# Antibody changes at the phosphorylation site of HPr

The target is an Oscillospiraceae HPr component of the bacterial phosphotransferase system, possibly a single domain of the full protein.

Target sequence: MVTEYTAYKIRFTTVKEVQQFIRLANMVGYTIDLKQSHYCVNASSIVGIFALDLENEVIMFVPTEHEKNAEEMFAEFIIK

Starting antibody Fv: VH: EVQLVQSGAEVKKPGASVKVSCKASGYTFTSYLMHWVRQAPGQGLEWMGRIVIELDITNYAQKFQGRVTMTRDTSISTAYMELSRLRSDDTAVYYCARKRLQYWGQGTLVTVSS VL: QSVLTQPPSVSEAPRQRVTISCSGSSSDIDDVAVHWYQQLPGKAPKLLIYYNNRRPAGVSDRFSGSKSGTSASLAISGLQSEDEADYYCAAFLPYIVEKVFGGGTKLTVL

A model of the two together, with the target as the first chain:
Amino acid sequence: MVTEYTAYKIRFTTVKEVQQFIRLANMVGYTIDLKQSHYCVNASSIVGIFALDLENEVIMFVPTEHEKNAEEMFAEFIIK
Amino acid sequence: EVQLVQSGAEVKKPGASVKVSCKASGYTFTSYLMHWVRQAPGQGLEWMGRIVIELDITNYAQKFQGRVTMTRDTSISTAYMELSRLRSDDTAVYYCARKRLQYWGQGTLVTVSS
Amino acid sequence: QSVLTQPPSVSEAPRQRVTISCSGSSSDIDDVAVHWYQQLPGKAPKLLIYYNNRRPAGVSDRFSGSKSGTSASLAISGLQSEDEADYYCAAFLPYIVEKVFGGGTKLTVL
Repeated sequence: MVTEYTAYKIRFTTVKEVQQFIRLANMVGYTIDLKQSHYCVNASSIVGIFALDLENEVIMFVPTEHEKNAEEMFAEFIIK
Repeated sequence: EVQLVQSGAEVKKPGASVKVSCKASGYTFTSYLMHWVRQAPGQGLEWMGRIVIELDITNYAQKFQGRVTMTRDTSISTAYMELSRLRSDDTAVYYCARKRLQYWGQGTLVTVSS
Repeated sequence: QSVLTQPPSVSEAPRQRVTISCSGSSSDIDDVAVHWYQQLPGKAPKLLIYYNNRRPAGVSDRFSGSKSGTSASLAISGLQSEDEADYYCAAFLPYIVEKVFGGGTKLTVL
């Protein structure tokens, strides 16, 4: 069975927001992936996240079964 | 008003080191990345690296790896770029910049001559 | 070789329109954002266009940007003598954590 993913555009304004995002990503019980260009990193990895261009938009992939939790937990980062 | 004020021009001999400072004001210094970019006379812009101020995480362009060190002192809102083992082709204007390179310092001319 | 290739110079008459190209040399540039900088003689660069086609506050709408695949363009309409400058495109390459500049284009208003 193929896991379905829901994509969200996210943005960070400050390094403090990035640190908060990482903390939340480590608190949820599911895997979050971030994609920018051809690159994909695990949202729980501080090394991985800072390899991205955090001054621009990033795509967050969440397992669809967790999308309601993700929309609540990550609301401040999601671009509507 | 965001300001990035850099240290003054320097003249160095080959083999020496230079440390350029960039004092920030008008924003929360630790909230943003700081980039360093240089420009040799009559040449284009060259990205040297960046520092995540809050976390002291640095990434350097491959060309400068092993010769450049980027640091900061958060108590005085100042970033530093140090370039070692200088050679004549390091003669350039060195800039600090932040926020997707929207805000730039005034530049620091470093001349390397025998 | 530069990852981003720009013509070394372009020229056009006052009040006309000019386009400056910026071409990526690999598919890595394909879906990254391209930014444009204006550098007047003796001045620090100024951000002109970010994220392909967005203008910061204070930048004239005579400046516009576009991107298609590995190619980006800066267009300047209503050319003025004050537009004589060097223009650089730039992109951030994720993972290797490098920002790259094109070689620059010198604009002359004839």

The site considered spans helical target residues Val15, Lys16, Gln19, Phe50 and Ala51, strand residues around Tyr39, and loops including Leu52 to Glu57. Numbering is sequential along each chain. All structures and binding effects are computed, and none has been tested experimentally. The starting antibody has no reliable placement on the target.

## Heavy-chain Gln31, light-chain Leu27 and Thr51

Glutamine in place of heavy-chain Ser31, leucine in place of light-chain Ser27 and threonine in place of light-chain Tyr51 leave the prediction essentially unchanged. Gln31 meets target Thr14 and the Val15 backbone, Thr51 hydrogen-bonds to target Asn56, and Leu27 makes no lasting contact. These contacts bring no clear advantage, so the starting design stays.

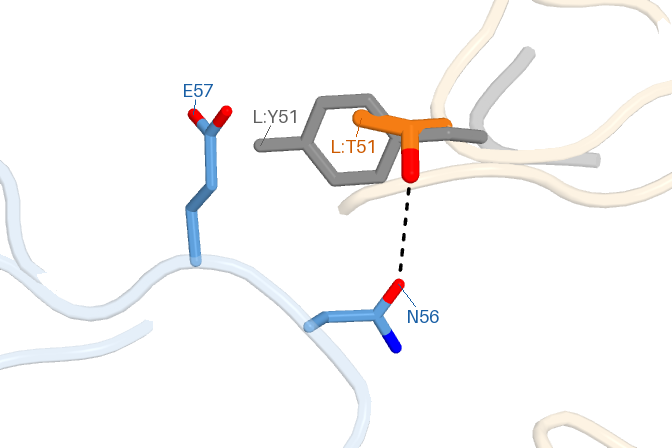
Threonine (orange) in place of light-chain Tyr51 (gray), with target Asn56 and Glu57 (blue). Here and below, any dashes link polar atoms that lie close in one sampled model; the text follows the consensus of the predictions, so the two can differ.

## Light-chain Trp32 and His92

With tryptophan in place of light-chain Val32 and histidine in place of light-chain Phe92, the predicted effect is negative. Neither design docks reliably, so contacts cannot explain the difference.

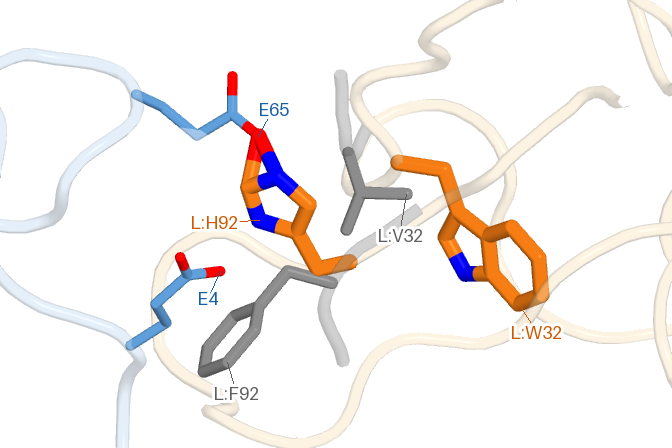
Light-chain Trp32 and His92 with target Glu4 and Glu65, the old binder superimposed on the new pose.

## Heavy-chain Lys31 and Asp32, light-chain Val94

Lysine in place of heavy-chain Ser31, aspartate in place of heavy-chain Tyr32 and valine in place of light-chain Pro94 have a negative predicted effect. Placement remains uncertain, as does the cause.

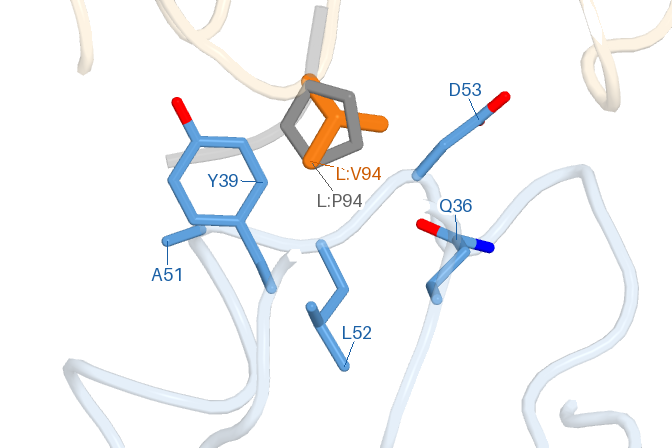
Valine in place of light-chain Pro94, with target Tyr39, Ala51 and Leu52.

## Heavy-chain Phe32 and Ile52, light-chain Pro33

With phenylalanine in place of heavy-chain Tyr32, isoleucine in place of heavy-chain Val52 and proline in place of light-chain Ala33, the modelled interface improves. A defined pose emerges, with Ile52 in CDR-H2 against target Val15 and Phe50. Phe32 only grazes target Thr13, and Pro33 has no persistent partner. The larger isoleucine plausibly suits this hydrophobic patch, although its contribution is not isolated. All three changes are carried forward.

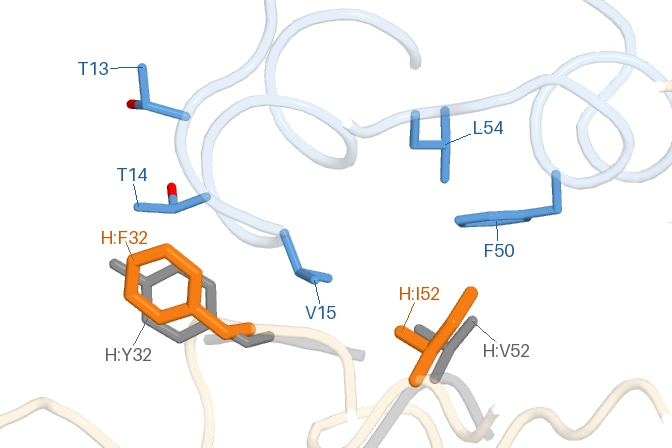
Heavy-chain Ile52 and Phe32, with target Thr13, Val15 and Phe50.

## Heavy-chain Gln55 and His100, light-chain Lys54

This variant puts glutamine in place of heavy-chain Leu55, histidine in place of heavy-chain Arg100 and lysine in place of light-chain Arg54, and the modelled interface deteriorates. In the best design so far, Leu55 covers target Val15 and Phe50, Arg100 hydrogen-bonds to target Glu55, and Arg54 forms a salt bridge with target Glu57. The variant loses its defined pose, obscuring which change is responsible.

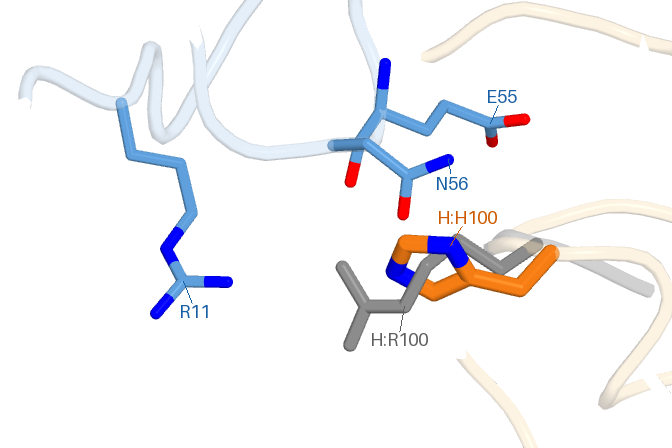
Histidine in place of heavy-chain Arg100, with target Arg11, Glu55 and Asn56.

## Heavy-chain Asp31, Gln55 and His100

In the heavy chain, aspartate in place of Ser31, glutamine in place of Leu55 and histidine in place of Arg100 have a positive predicted effect. Asp31 retains serine's contacts and adds a salt bridge to target Lys16, which heavy-chain Thr30 and Glu54 now also engage. Gln55 preserves leucine's packing while hydrogen-bonding to the target Val15 backbone. His100 holds target Glu55 and reaches Asn56.

Two changes are shared with the preceding variant, so the reversal presumably reflects gaining Asp31, keeping light-chain Arg54, or both. This becomes the best design so far.

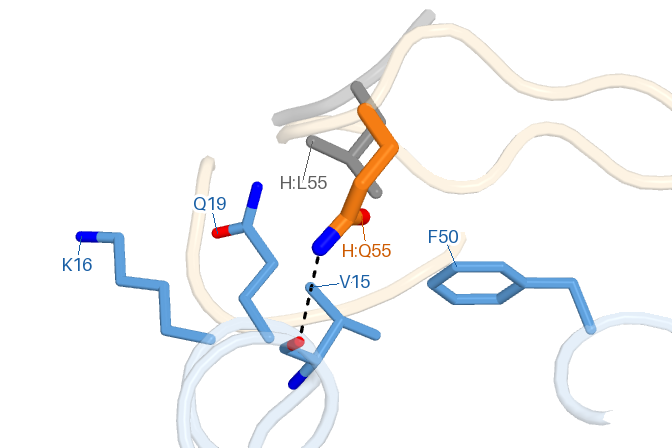
Glutamine in place of heavy-chain Leu55, with target Val15, Gln19 and Phe50.

## Heavy-chain Leu54, light-chain Ile93

Leucine in place of heavy-chain Glu54, with isoleucine in place of light-chain Leu93, improves the modelled interface greatly. Glutamate lay against target Lys16 alone, whereas leucine also covers Val15, probably extending the hydrophobic contact. Ile93 has no stable partner, but nearby light-chain Tyr95 gains a backbone hydrogen bond with target Ala51. Both changes are kept, even though target Lys16 loses its salt bridge and its hydrogen bond to heavy-chain Thr30.

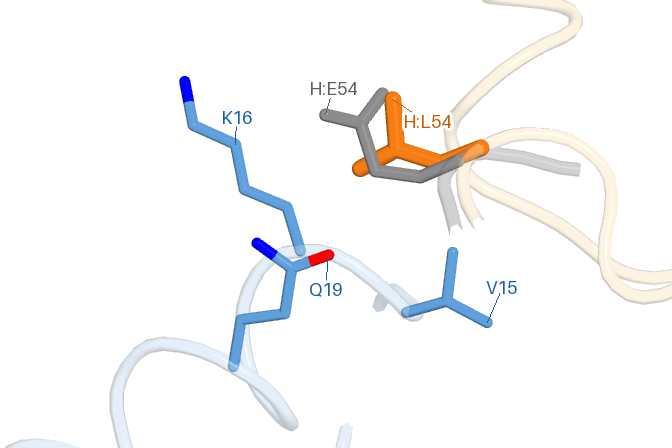
Leucine in place of heavy-chain Glu54, with target Val15, Lys16 and Gln19.

## Heavy-chain Leu102, light-chain Leu51 and Leu94

With leucine in place of heavy-chain Gln102, light-chain Tyr51 and light-chain Pro94, the predicted effect is negative. Position 102 still lacks steady contact, and Leu51 only brushes target Asn56, where tyrosine packed. Leu94 reaches more target residues than proline, but the backbone bond to target Ala51 disappears, as does heavy-chain Leu54 packing against target Val15. These losses may outweigh the gains.

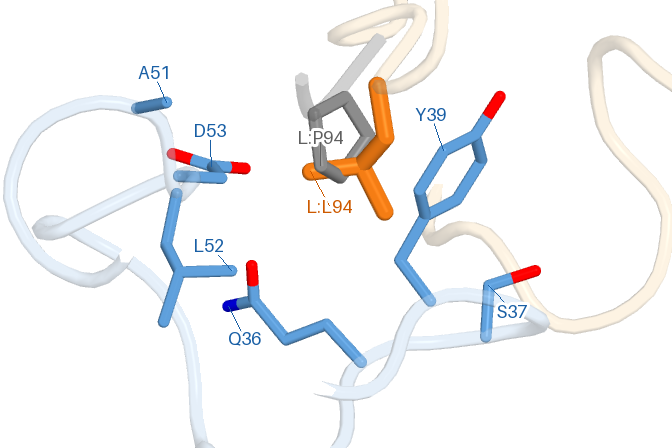
Leucine in place of light-chain Pro94, with target Gln36, Tyr39 and Leu52.

## Heavy-chain Tyr30 and Arg100

Tyrosine in place of heavy-chain Thr30 and arginine in place of heavy-chain His100 make the modelled interface deteriorate sharply. Tyr30 loses threonine's faint contact with target Val15, and Arg100 exchanges packing against target Glu55 for hydrogen bonds. Heavy-chain Gln55 also loses its bonds to target Val15 and Gln19, suggesting that the damage extends to CDR-H2.

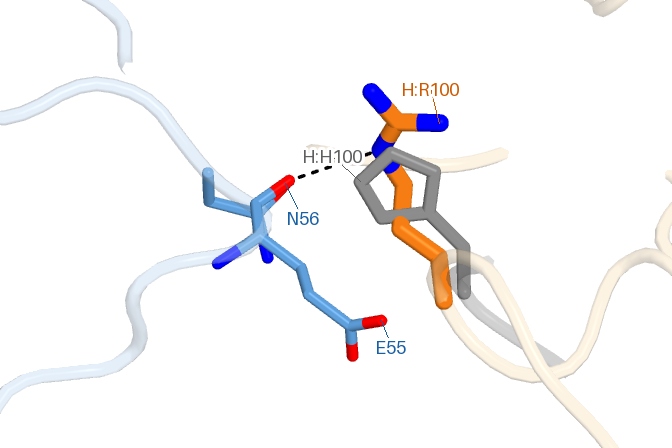
Arginine in place of heavy-chain His100, with target Glu55 and Asn56.

## Light-chain Arg95

Arginine in place of light-chain Tyr95 has a strongly negative predicted effect. It still lies against target Tyr39 and even hydrogen-bonds to it, but the backbone bond with target Ala51 is lost. A flexible, charged side chain may seat CDR-L3 less well here.

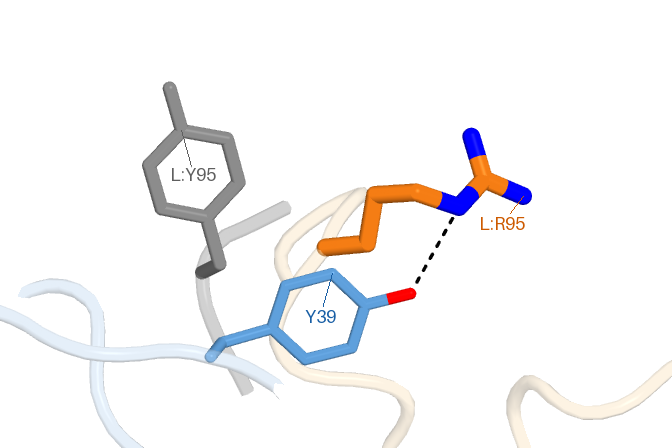
Arginine in place of light-chain Tyr95 with target Tyr39, the old binder superimposed on the new pose.

## Heavy-chain Asn55, light-chain Ser30 and Thr94

With asparagine in place of heavy-chain Gln55, serine in place of light-chain Asp30 and threonine in place of light-chain Pro94, the modelled interface deteriorates severely. No dependable pose remains. Asp30 had no steady partner, whereas Gln55 engaged target Val15, Gln19 and Phe50, and Pro94 met target Tyr39, making those two changes likelier causes.

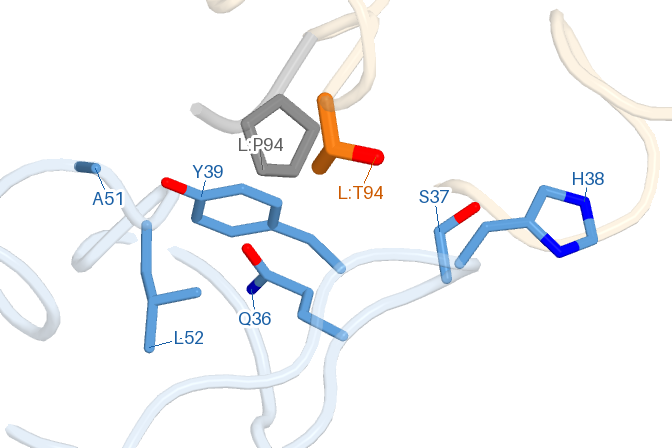
Threonine in place of light-chain Pro94, with target Tyr39, Ala51 and Leu52.

## Heavy-chain Thr52 and Ser55, light-chain Gly94

Threonine in place of heavy-chain Ile52, serine in place of heavy-chain Gln55 and glycine in place of light-chain Pro94 have a large negative predicted effect. The antibody again lacks a settled position, plausibly because these smaller residues withdraw packing from target Val15, Phe50 and Tyr39 at once.

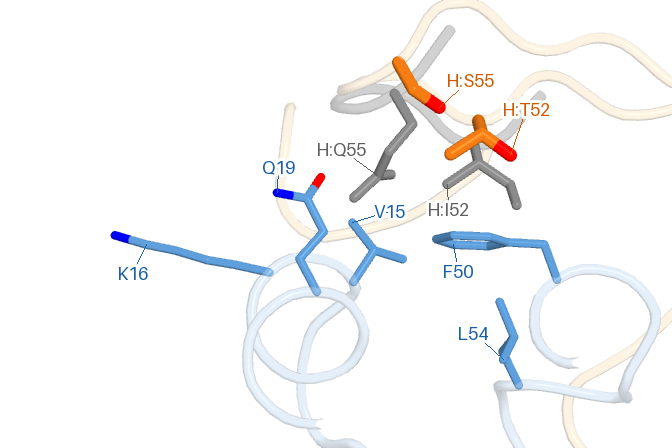
Heavy-chain Ser55 and Thr52 superimposed on the earlier pose, with target Val15, Gln19 and Phe50.

## Light-chain Leu94

When leucine in place of light-chain Pro94 is the only change, the modelled interface deteriorates. Leucine adds target Gln36 and Leu52 to its Tyr39 contact, but the target again loses the Ala51 backbone bond and the packing of Val15 against heavy-chain Leu54. This change alone therefore reproduces those earlier losses. Proline's rigid ring may maintain a loop shape that matters more than extra contact.

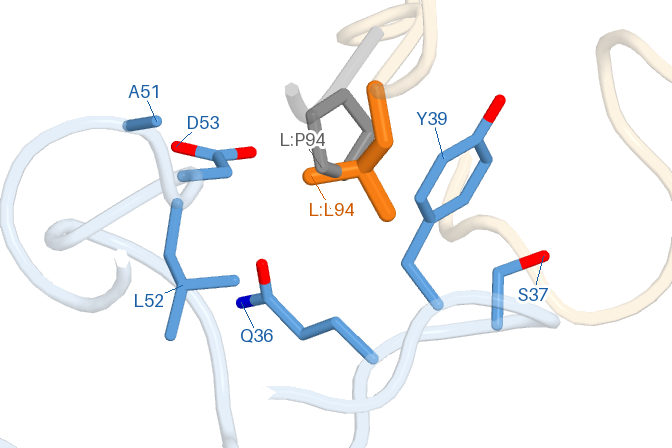
Leucine in place of light-chain Pro94, with target Gln36, Tyr39, Ala51 and Leu52.

## Light-chain Lys54

Lysine in place of light-chain Arg54 is predicted to be roughly neutral. The salt bridge from CDR-L2 to target Glu57 fades to a marginal contact, suggesting that it contributes little in this design. The best design so far retains arginine.

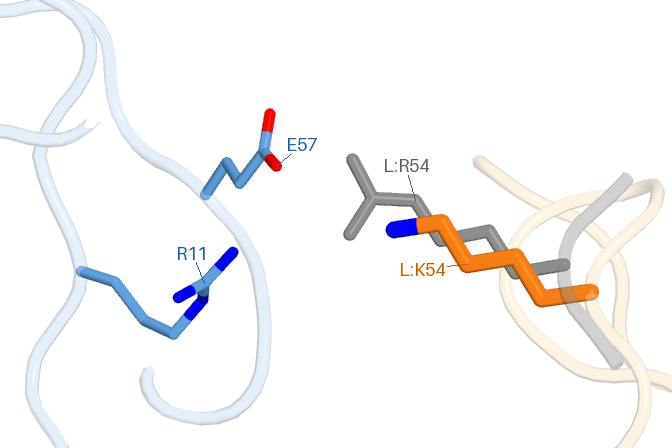
Lysine in place of light-chain Arg54, with target Arg11 and Glu57.

## Light-chain Ile95

With isoleucine in place of light-chain Tyr95, the modelled interface improves. Both the packing against target Tyr39 and the backbone bond with Ala51 survive. Light-chain Asp28 gains a backbone hydrogen bond to target Tyr39, and light-chain Pro94 reaches target Leu52. A compact hydrophobic residue seems to fit better than tyrosine or arginine, and the change is kept.

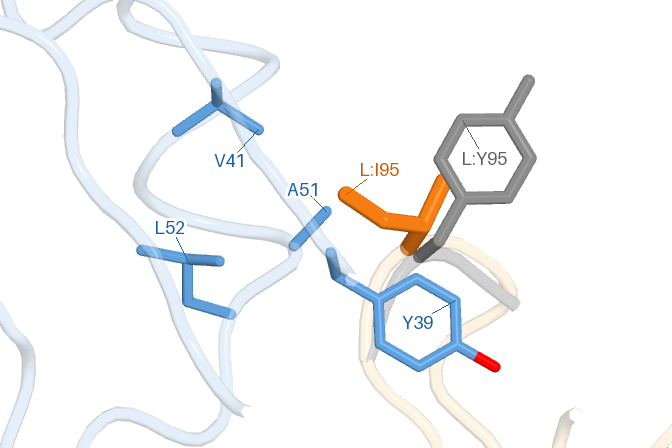
Isoleucine in place of light-chain Tyr95, with target Tyr39, Val41, Ala51 and Leu52.

## Heavy-chain Asn55

Asparagine in place of heavy-chain Gln55 has a negative predicted effect. It keeps target Phe50 but loses packing and hydrogen bonds with Val15 and Gln19. Being one methylene shorter, it probably cannot deliver its amide to those partners.

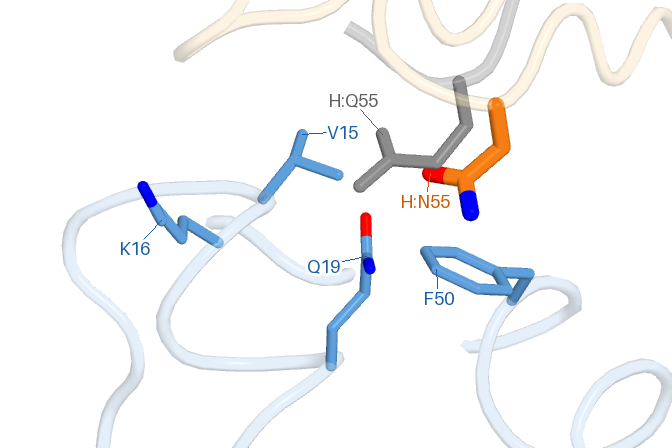
Asparagine in place of heavy-chain Gln55, with target Val15, Gln19 and Phe50.

## Heavy-chain Met54, light-chain Gly33 and Leu54

With methionine in place of heavy-chain Leu54, glycine in place of light-chain Pro33 and leucine in place of light-chain Arg54, the modelled interface deteriorates greatly. Methionine keeps target Lys16 but loses Val15, as does neighbouring heavy-chain Gln55. Neither new light-chain residue makes lasting contact, and the salt bridge to target Glu57 vanishes. Uncovering target Val15 is a plausible cause, though the changes cannot be separated.

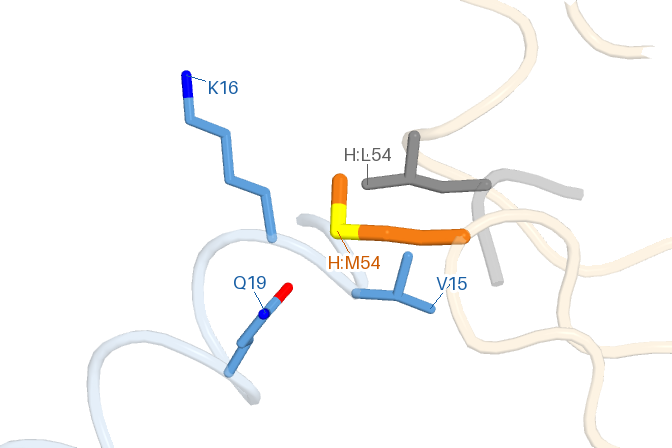
Methionine in place of heavy-chain Leu54, with target Val15, Lys16 and Gln19.

## The final design and the target's preferences

The best design overall is the light-chain Ile95 variant, whose confidently modelled interface is far better than the starting design's. It carries heavy-chain Asp31, Phe32, Ile52, Leu54, Gln55 and His100, with light-chain Pro33, Ile93 and Ile95.

Final sequence: VH: EVQLVQSGAEVKKPGASVKVSCKASGYTFTDFLMHWVRQAPGQGLEWMGRIIILQDITNYAQKFQGRVTMTRDTSISTAYMELSRLRSDDTAVYYCARKHLQYWGQGTLVTVSS VL: QSVLTQPPSVSEAPRQRVTISCSGSSSDIDDVPVHWYQQLPGKAPKLLIYYNNRRPAGVSDRFSGSKSGTSASLAISGLQSEDEADYYCAAFIPIIVEKVFGGGTKLTVL

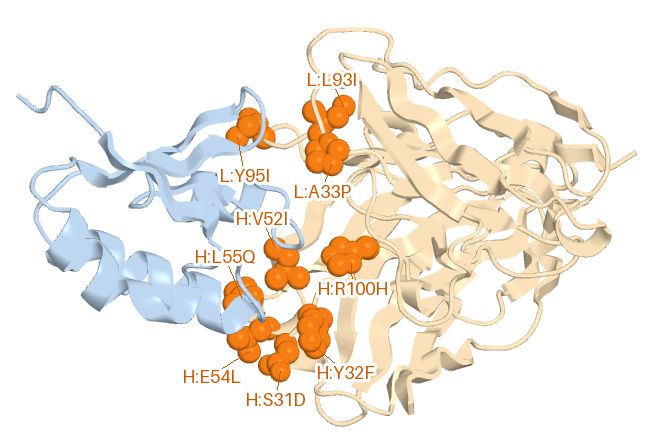
The final complex, with the target pale blue, the binder pale orange and changed side chains as orange spheres.

The predictions favor covering target Val15 and Phe50 with branched hydrophobic residues at heavy-chain 52 and 54, alongside a glutamine at 55 long enough to both pack and hydrogen-bond. Heavy-chain Asp31 and His100 support this arrangement at target Val15 and Glu55, although neither is tested alone. Against target Tyr39, Ala51 and Leu52, the preference is for proline at light-chain 94 and a compact hydrophobic residue at 95, with the backbone bond to target Ala51 intact.

The predictions disfavor shortening heavy-chain Gln55, replacing light-chain Pro94 and putting arginine at light-chain 95. Individual salt bridges appear more dispensable than close packing on target Val15 and the hydrogen bonds to the target backbone.